# Editing an antibody against a transcriptional regulator

The target is a transcriptional regulator, or possibly one domain of it: MGDSSISAFPLHRRRKLVEGIARVLESKNGEDANAFWRSTVKTILVQLSQLGIAPGLAEQEIGTLLRAILADIATRSAKVEQ

The starting binder is an antibody Fv, with heavy (HC) and light (LC) chains each numbered sequentially: VH: QVQLQQSGAELVKPGASVKLSCKASGYAFNYFFIYWVKQRPGQGLEWIGEIVPFLGLANFNEKFKSKATLTVDKSSSTAYMQLSSLTSEDSAVYYCTRDGKRDYWGQGTLVTVSA VL: DIQMTQSPASLSVSVGETVTITCRASENIGSNLAWYQQKQGKSPQLLVYAASNLADGVPSRFSGSGSGTQYSLKINSLQSEDFGSYYCQHNGYPPSTFGGGTKLEIK

The two are predicted to dock like this:
Amino acid sequence: MGDSSISAFPLHRRRKLVEGIARVLESKNGEDANAFWRSTVKTILVQLSQLGIAPGLAEQEIGTLLRAILADIATRSAKVEQ
Amino acid sequence: QVQLQQSGAELVKPGASVKLSCKASGYAFNYFFIYWVKQRPGQGLEWIGEIVPFLGLANFNEKFKSKATLTVDKSSSTAYMQLSSLTSEDSAVYYCTRDGKRDYWGQGTLVTVSA
Amino acid sequence: DIQMTQSPASLSVSVGETVTITCRASENIGSNLAWYQQKQGKSPQLLVYAASNLADGVPSRFSGSGSGTQYSLKINSLQSEDFGSYYCQHNGYPPSTFGGGTKLEIK
């Protein structure tokens, strides 16, 4: 696994990873944000597979990671639906 | 205070489609999954699918992938579920609910499919 | 998909009794399990999230426990307002699944 490899699991606890993805996502809208997330998931799943992580556990981690990312964005947005 | 207000009861014919709405207020609509639950009379709960508005990302129970379509309107903070090719098996109450530590459920929408 | 086997399907009990409802997952769900109460004619309401955390406003006579594939909801000193239906839910990753439910009736 090279320098871009995932060296720690669970991913949602990697603060730099969560914040890094969050800052990219929050700068994007609609379809651009969705496309970025799909590409990110594809990359992460390849790396988790290379680490021997079972597909079900990898899917669980992707869901938990996304929720951590969205929580980070929501906290900094500080907006409640009006 | 968080609220999920669902559209009113529907009486529809077999083969038709129906679009149910779930208007959210009191929280950051874009960043929380909303999911939909089916309950037939006298029966248990079935998870249909979920959507997060920020991404437009939807996930479905395989049983409902060809039955249900989930969309959102971020400007009105409203989630929608369209049910297609209705049969009597689709007669049920449908709930929307928000993902999180606190549960917020809509009041439910009764769909009755009758010839 | 994860299958949730909930038991019993129904119970007939008296006020003041202690009740335990169980839920078994077809695979390890990592404590990603919720419990709901549904009273007749009403929407479900969250009792427990993450297997053991009481939702806000839920009386302390309710408790959730378990890990891995085995989970339980316990109601101590049953009250008249506790009658209704109870459901477990796996919500760790999609698709989410509910148990078949437990109908709790007055004896």

All structures and binding effects here are a model's predictions, not measurements.

The Fv sits against a largely helical face. HC Tyr31, Phe33, Val52, Phe54 and Leu55 cover a nonpolar patch that includes target Leu25, Ala33, Trp37, Leu66, Leu70 and Ile73. HC Glu50 and Asp99 form salt bridges with target Arg67, while LC Tyr93 rests against target Glu59 and Gln60. Each mutant is built on, and compared with, the best design so far.

Mutant 1. Does HC Val52Leu raise binding? Result: It doesn't; predicted binding falls. In CDR-H2, valine touches target Leu70, and the longer leucine also reaches Leu66. But the pose shifts, and HC Tyr31 loses target Ala74, which may outweigh the gain.

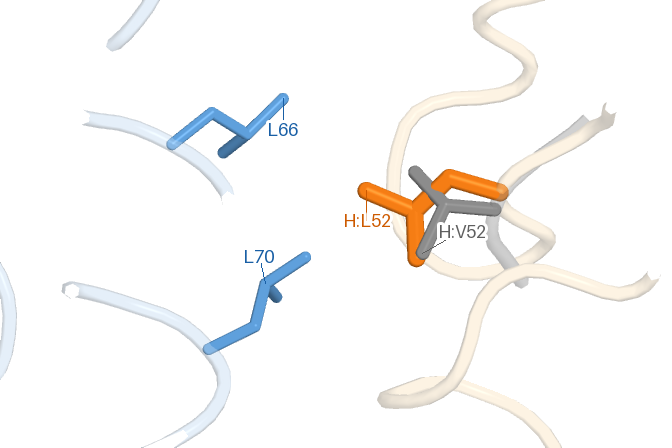
HC Val52Leu beside target Leu66 and Leu70, with the old side chain gray, the new one orange and target residues blue. Dashes in these pictures mark polar contacts in a single prediction; only those that persist from model to model count as bonds in the text.

Mutant 2. With HC Tyr27Gln + HC Ala28Leu, would the complex be more or less stable? Result: Much less stable, the model predicts. Both original CDR-H1 residues only graze target Glu81, and the mutant cannot be placed reliably. Such faint contacts don't explain the loss; the loop's shape may be disturbed.

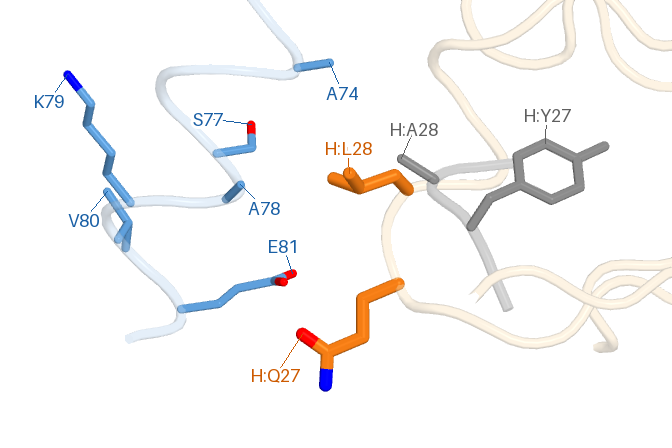
HC Tyr27Gln + HC Ala28Leu near target Ala74 and Ser77 through Glu81.

Mutant 3. Does HC Phe32His bind less or more avidly? Result: More avidly, by prediction, so the edit stays. Neither ring at this CDR-H1 position touches the target consistently, so the contacts offer no explanation.

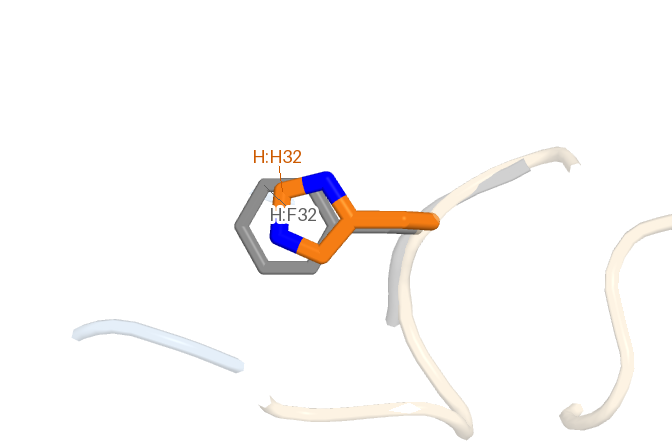
HC Phe32His, with no target residue close enough to draw.

Mutant 4. If the binder carried HC Asp103Thr + LC Gly30Arg, would binding get stronger? Result: Yes, predicted binding strengthens, and both edits are kept. In CDR-L1, glycine's backbone hydrogen bond to target Ser5 gives way to an arginine salt bridge with target Glu61, and the pose shifts. HC position 103 makes no lasting contact either way. The charge pair is a plausible cause, though it isn't tested alone.

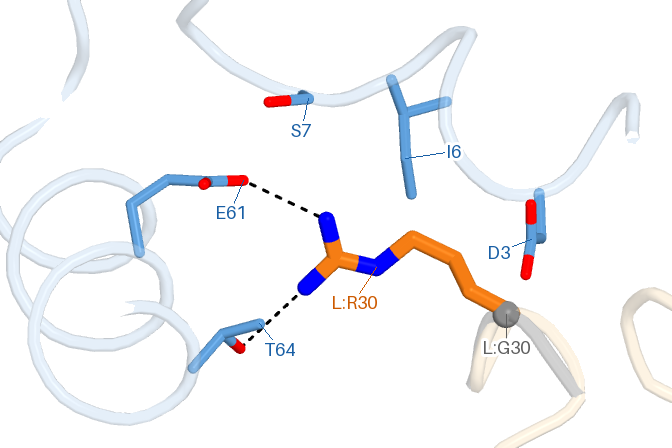
LC Gly30Arg near target Ile6 and Glu61, with the old binder laid onto the new pose.

Mutant 5. Does HC Gly26Leu + HC Leu55Ile improve binding? Result: No, predicted binding drops sharply. HC position 26 has no stable target contact before or after. In CDR-H2, isoleucine keeps leucine's packing against target Ala33, Trp37 and Leu66, and its backbone hydrogen bond to Asn34. The contacts leave this drop unexplained.

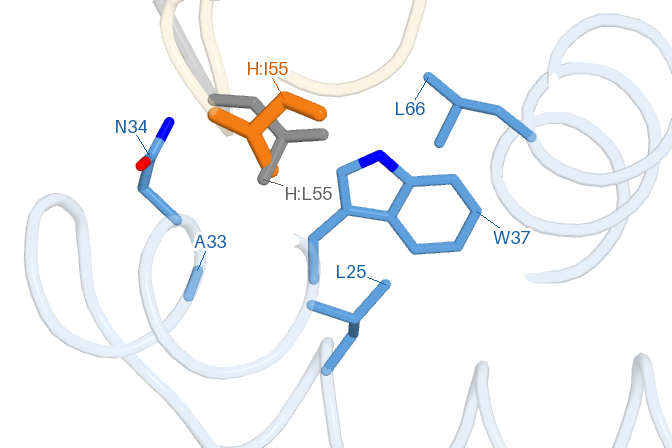
HC Leu55Ile among target Ala33, Asn34, Trp37 and Leu66.

Mutant 6. Would HC Gly26Leu + LC Tyr93Leu make the complex more or less stable? Result: Less stable in the model. The CDR-L3 tyrosine lies against target Gln60 and Gly63, whereas leucine only brushes them and Thr64. LC Glu27 also loses its hydrogen bond to target Gln60, and LC Arg30 its bridge to target Glu61. A flat ring may suit this surface better, but the HC edit, still making no contact, could share the blame.

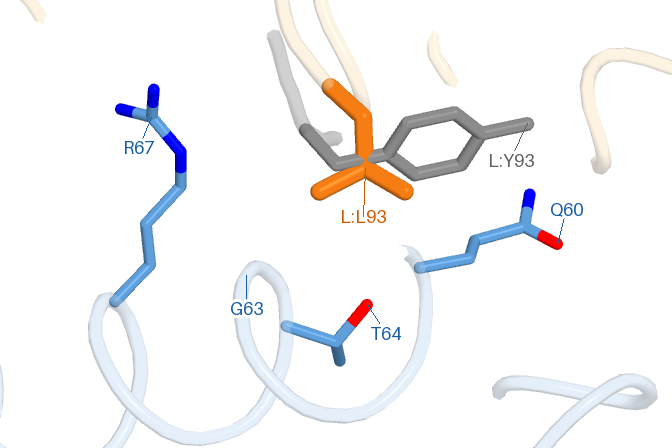
LC Tyr93Leu beside target Gln60, Gly63 and Thr64.

Mutant 7. Is binding less or more avid with HC Tyr31Asn + LC Tyr93Asn? Result: Far less avid, as predicted, with no dependable pose. The HC tyrosine had covered target Ile73 and Ala74, and the LC tyrosine target Gln60 and Gly63. Small, polar asparagines probably cannot replace that much surface, though either edit might dominate.

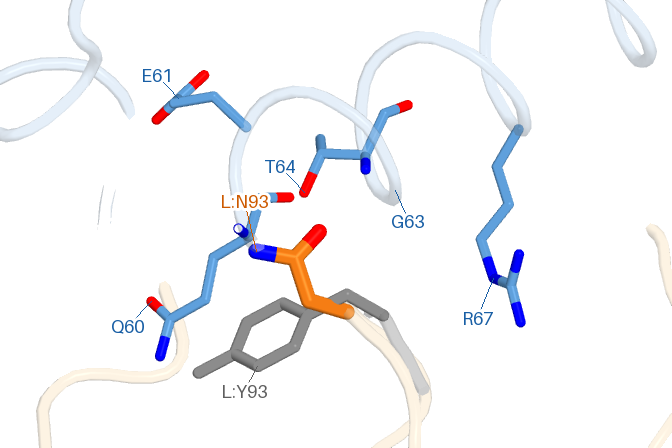
LC Tyr93Asn laid onto the earlier pose, near target Gln60 and Gly63.

Mutant 8. Would HC Gly26Arg + LC Asn28Phe strengthen binding? Result: No, predicted binding stays about the same, and neither edit is kept. HC position 26 still doesn't engage the target. Where the CDR-L1 asparagine had no steady partner, phenylalanine meets target Met1, Gly2 and Asp3. That chain end may be too mobile to offer much grip.

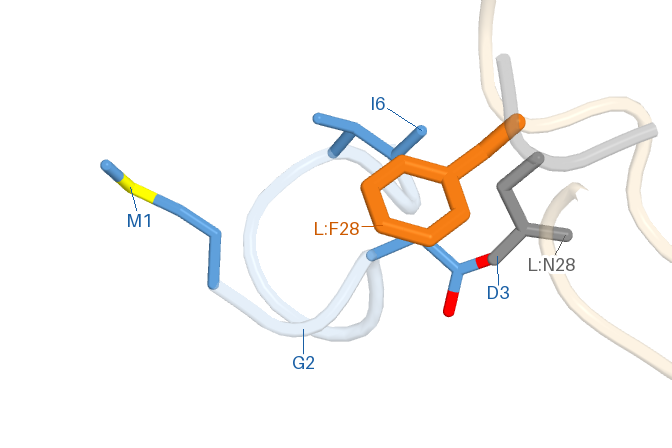
LC Asn28Phe near target Met1, Gly2 and Asp3.

Mutant 9. Does HC Phe54Lys + LC Asn32Tyr raise binding? Result: It does in the prediction, and both carry forward. The CDR-H2 phenylalanine touched target Leu25 and Ala33. Lysine keeps the Leu25 contact and hydrogen bonds to the backbone of target Leu25 and Lys28, where a helix gives way to a loop. Helix ends expose carbonyls that suit a positive amine. In CDR-L1, tyrosine newly reaches target Thr64, as does LC Tyr93. Either edit may be responsible.

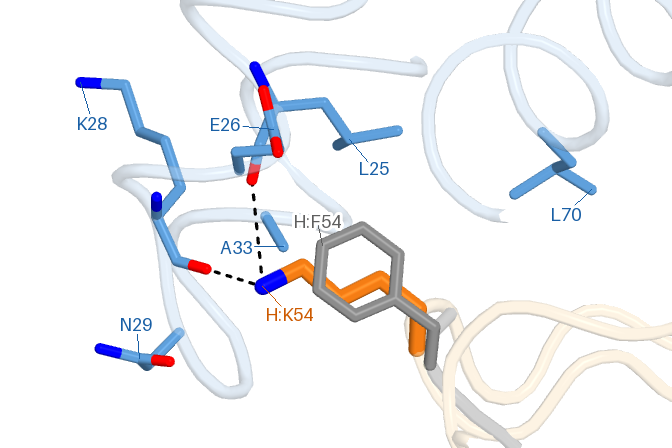
HC Phe54Lys near target Leu25, Lys28, Asn29 and Ala33.

Mutant 10. With LC Tyr93Ile + LC Pro94Ala, is the complex more or less stable? Result: Less stable, by computation. Isoleucine touches target Glu59 and Gln60 but gives up tyrosine's hold on Gly63 and Thr64. Alanine loses proline's light contact with target Gly63 and Arg67. HC contacts reshuffle too: Phe33 and Val52 leave target Leu70 while Tyr31 gains it. Altering CDR-L3 may reseat the whole Fv.

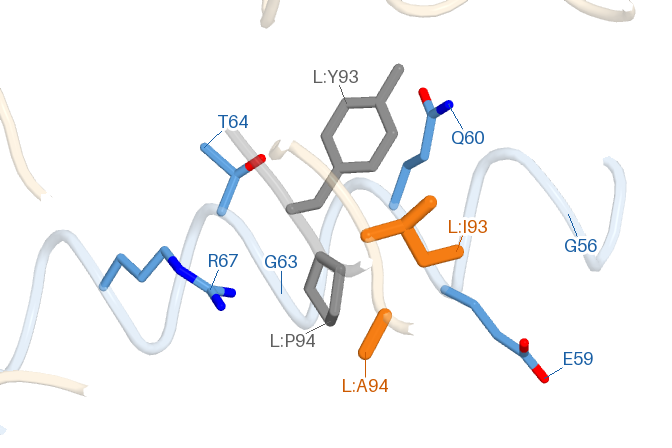
LC Tyr93Ile + LC Pro94Ala near target Glu59, Gln60, Gly63, Thr64 and Arg67.

Mutant 11. Does HC Tyr27Arg + LC Pro94Phe bind less or more avidly? Result: Far less avidly, the model suggests, and its placement is uncertain. The tyrosine had only skimmed target Glu81, and the proline target Gly63 and Arg67. Both may matter more for supporting their loops than for direct contact.

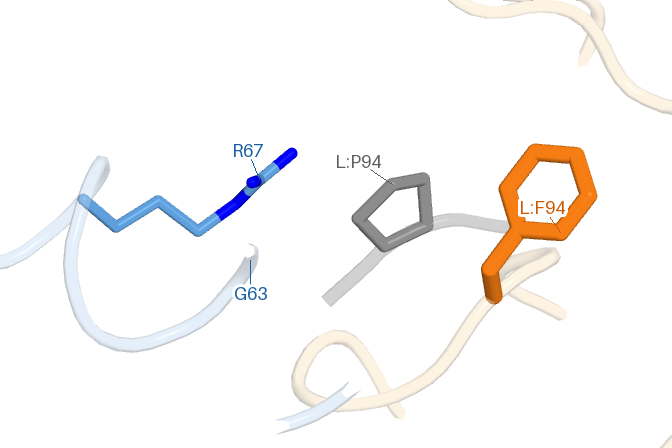
LC Pro94Phe laid onto the earlier pose, near target Gly63 and Arg67.

Mutant 12. If the binder carried HC Leu55Asp + LC Gly92Arg, would binding get stronger? Result: No, it is expected to weaken greatly. The Fv adopts a different pose. Aspartate abandons leucine's site at target Ala33, Trp37 and Leu66 to pair with Arg67. Glycine had grazed target Gly63, Thr64 and Arg67; arginine instead brushes Ser77 and Lys79. Charge probably suits the nonpolar site poorly, and arginine's bulk may also interfere.

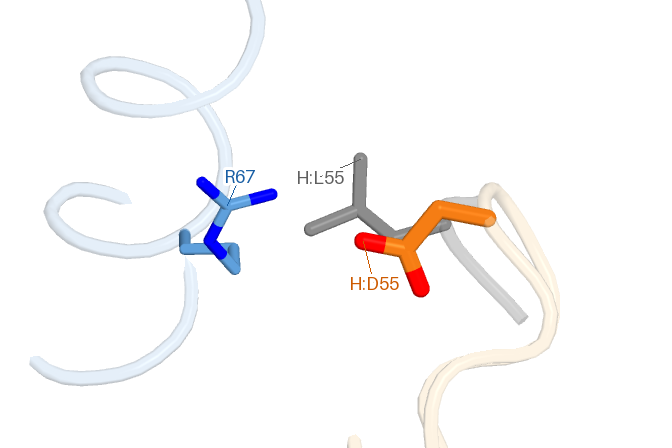
HC Leu55Asp and target Arg67, with the old binder laid onto the new pose.

Mutant 13. Does HC Glu50Arg improve binding? Result: No, predicted binding falls steeply, and no reliable pose emerges. This lone CDR-H2 edit removes a salt bridge to target Arg67 and puts a positive charge in its place, probably turning attraction into repulsion.

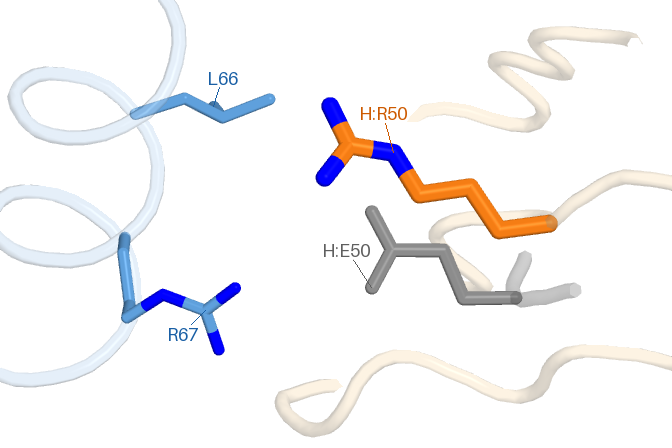
HC Glu50Arg beside target Leu66 and Arg67.

Mutant 14. Would HC Val52Leu + HC Lys101Glu make the complex more or less stable? Result: More stable in the model, so both stay. Leucine again adds target Leu66 to valine's Leu70 contact, while CDR-H3 position 101 has no steady partner with either charge. HC Tyr31 gains target Leu70. HC Leu55 loses target Leu66 and trades its hydrogen bond to Asn34 for packing. Since the same leucine did worse in mutant 1, the difference may lie in the accompanying glutamate or the edits kept since.

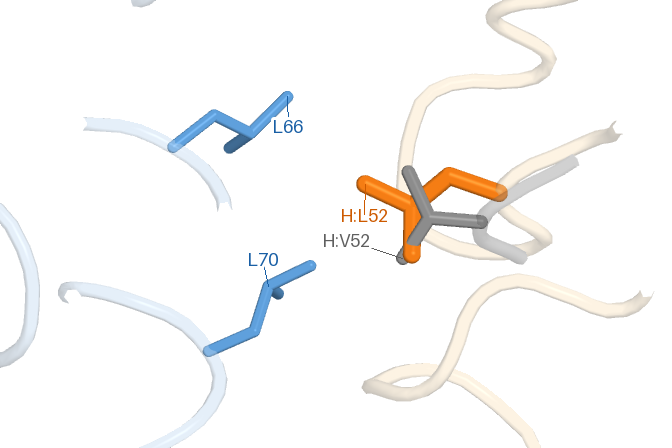
HC Val52Leu beside target Leu66 and Leu70.

Mutant 15. Is binding less or more avid with HC Lys54Pro + LC Asn28His? Result: Much less avid, by prediction, with no trustworthy pose. Lysine had been hydrogen bonding to target Asn29 and the backbone of Leu25 and Lys28. Proline cannot donate those bonds and may distort CDR-H2. The LC asparagine had no regular contact, making proline the likelier cause.

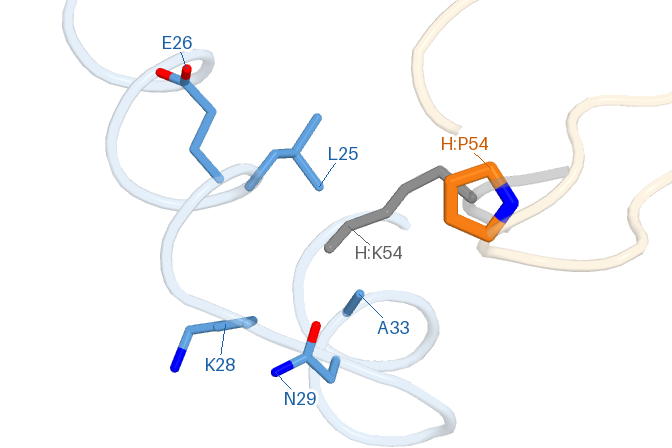
HC Lys54Pro laid onto the earlier pose, near target Leu25, Lys28 and Asn29.

The best design overall is mutant 14, with a confidently modelled interface and far better predicted binding than the start. It carries HC Phe32His + Val52Leu + Phe54Lys + Lys101Glu + Asp103Thr and LC Gly30Arg + Asn32Tyr.

Its sequence is: VH: QVQLQQSGAELVKPGASVKLSCKASGYAFNYHFIYWVKQRPGQGLEWIGEILPKLGLANFNEKFKSKATLTVDKSSSTAYMQLSSLTSEDSAVYYCTRDGERTYWGQGTLVTVSA VL: DIQMTQSPASLSVSVGETVTITCRASENIRSYLAWYQQKQGKSPQLLVYAASNLADGVPSRFSGSGSGTQYSLKINSLQSEDFGSYYCQHNGYPPSTFGGGTKLEIK

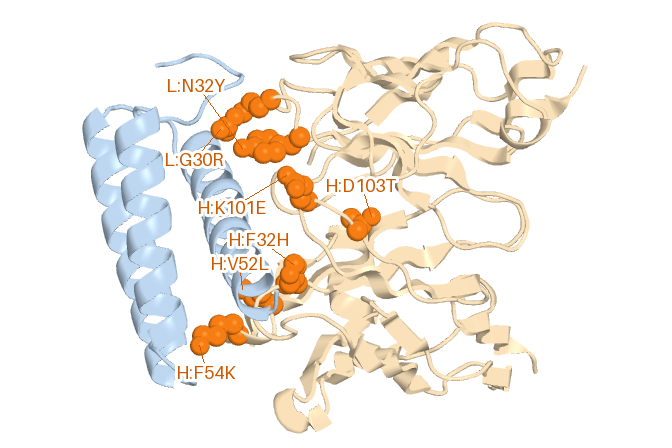
The final complex, with the target pale blue, the binder pale orange and side chains changed from the start as orange spheres.

So what does this target want? The predictions favor nonpolar cover for its helices: aromatic HC Tyr31 and Phe33 around target Leu66, Leu70 and Ile73, HC Leu55 against target Ala33 and Trp37, and, in the final context, leucine at HC 52. They favor an acid at HC 50 facing target Arg67. The best design also pairs LC Arg30 with target Glu61 and HC Lys54 with the helix end at target Leu25 to Asn29. LC Tyr32 and Tyr93 cover the stretch from target Gln60 to Thr64, with LC Glu27 hydrogen bonding to Gln60.

The clearest thing to avoid is a positive charge at HC 50. Mutants replacing HC Tyr27, Tyr31 or Leu55, or LC Tyr93 or Pro94, or putting proline at HC 54, also fare worse in the predictions, though each carries another edit. Extra contact alone is no guarantee of better predicted binding.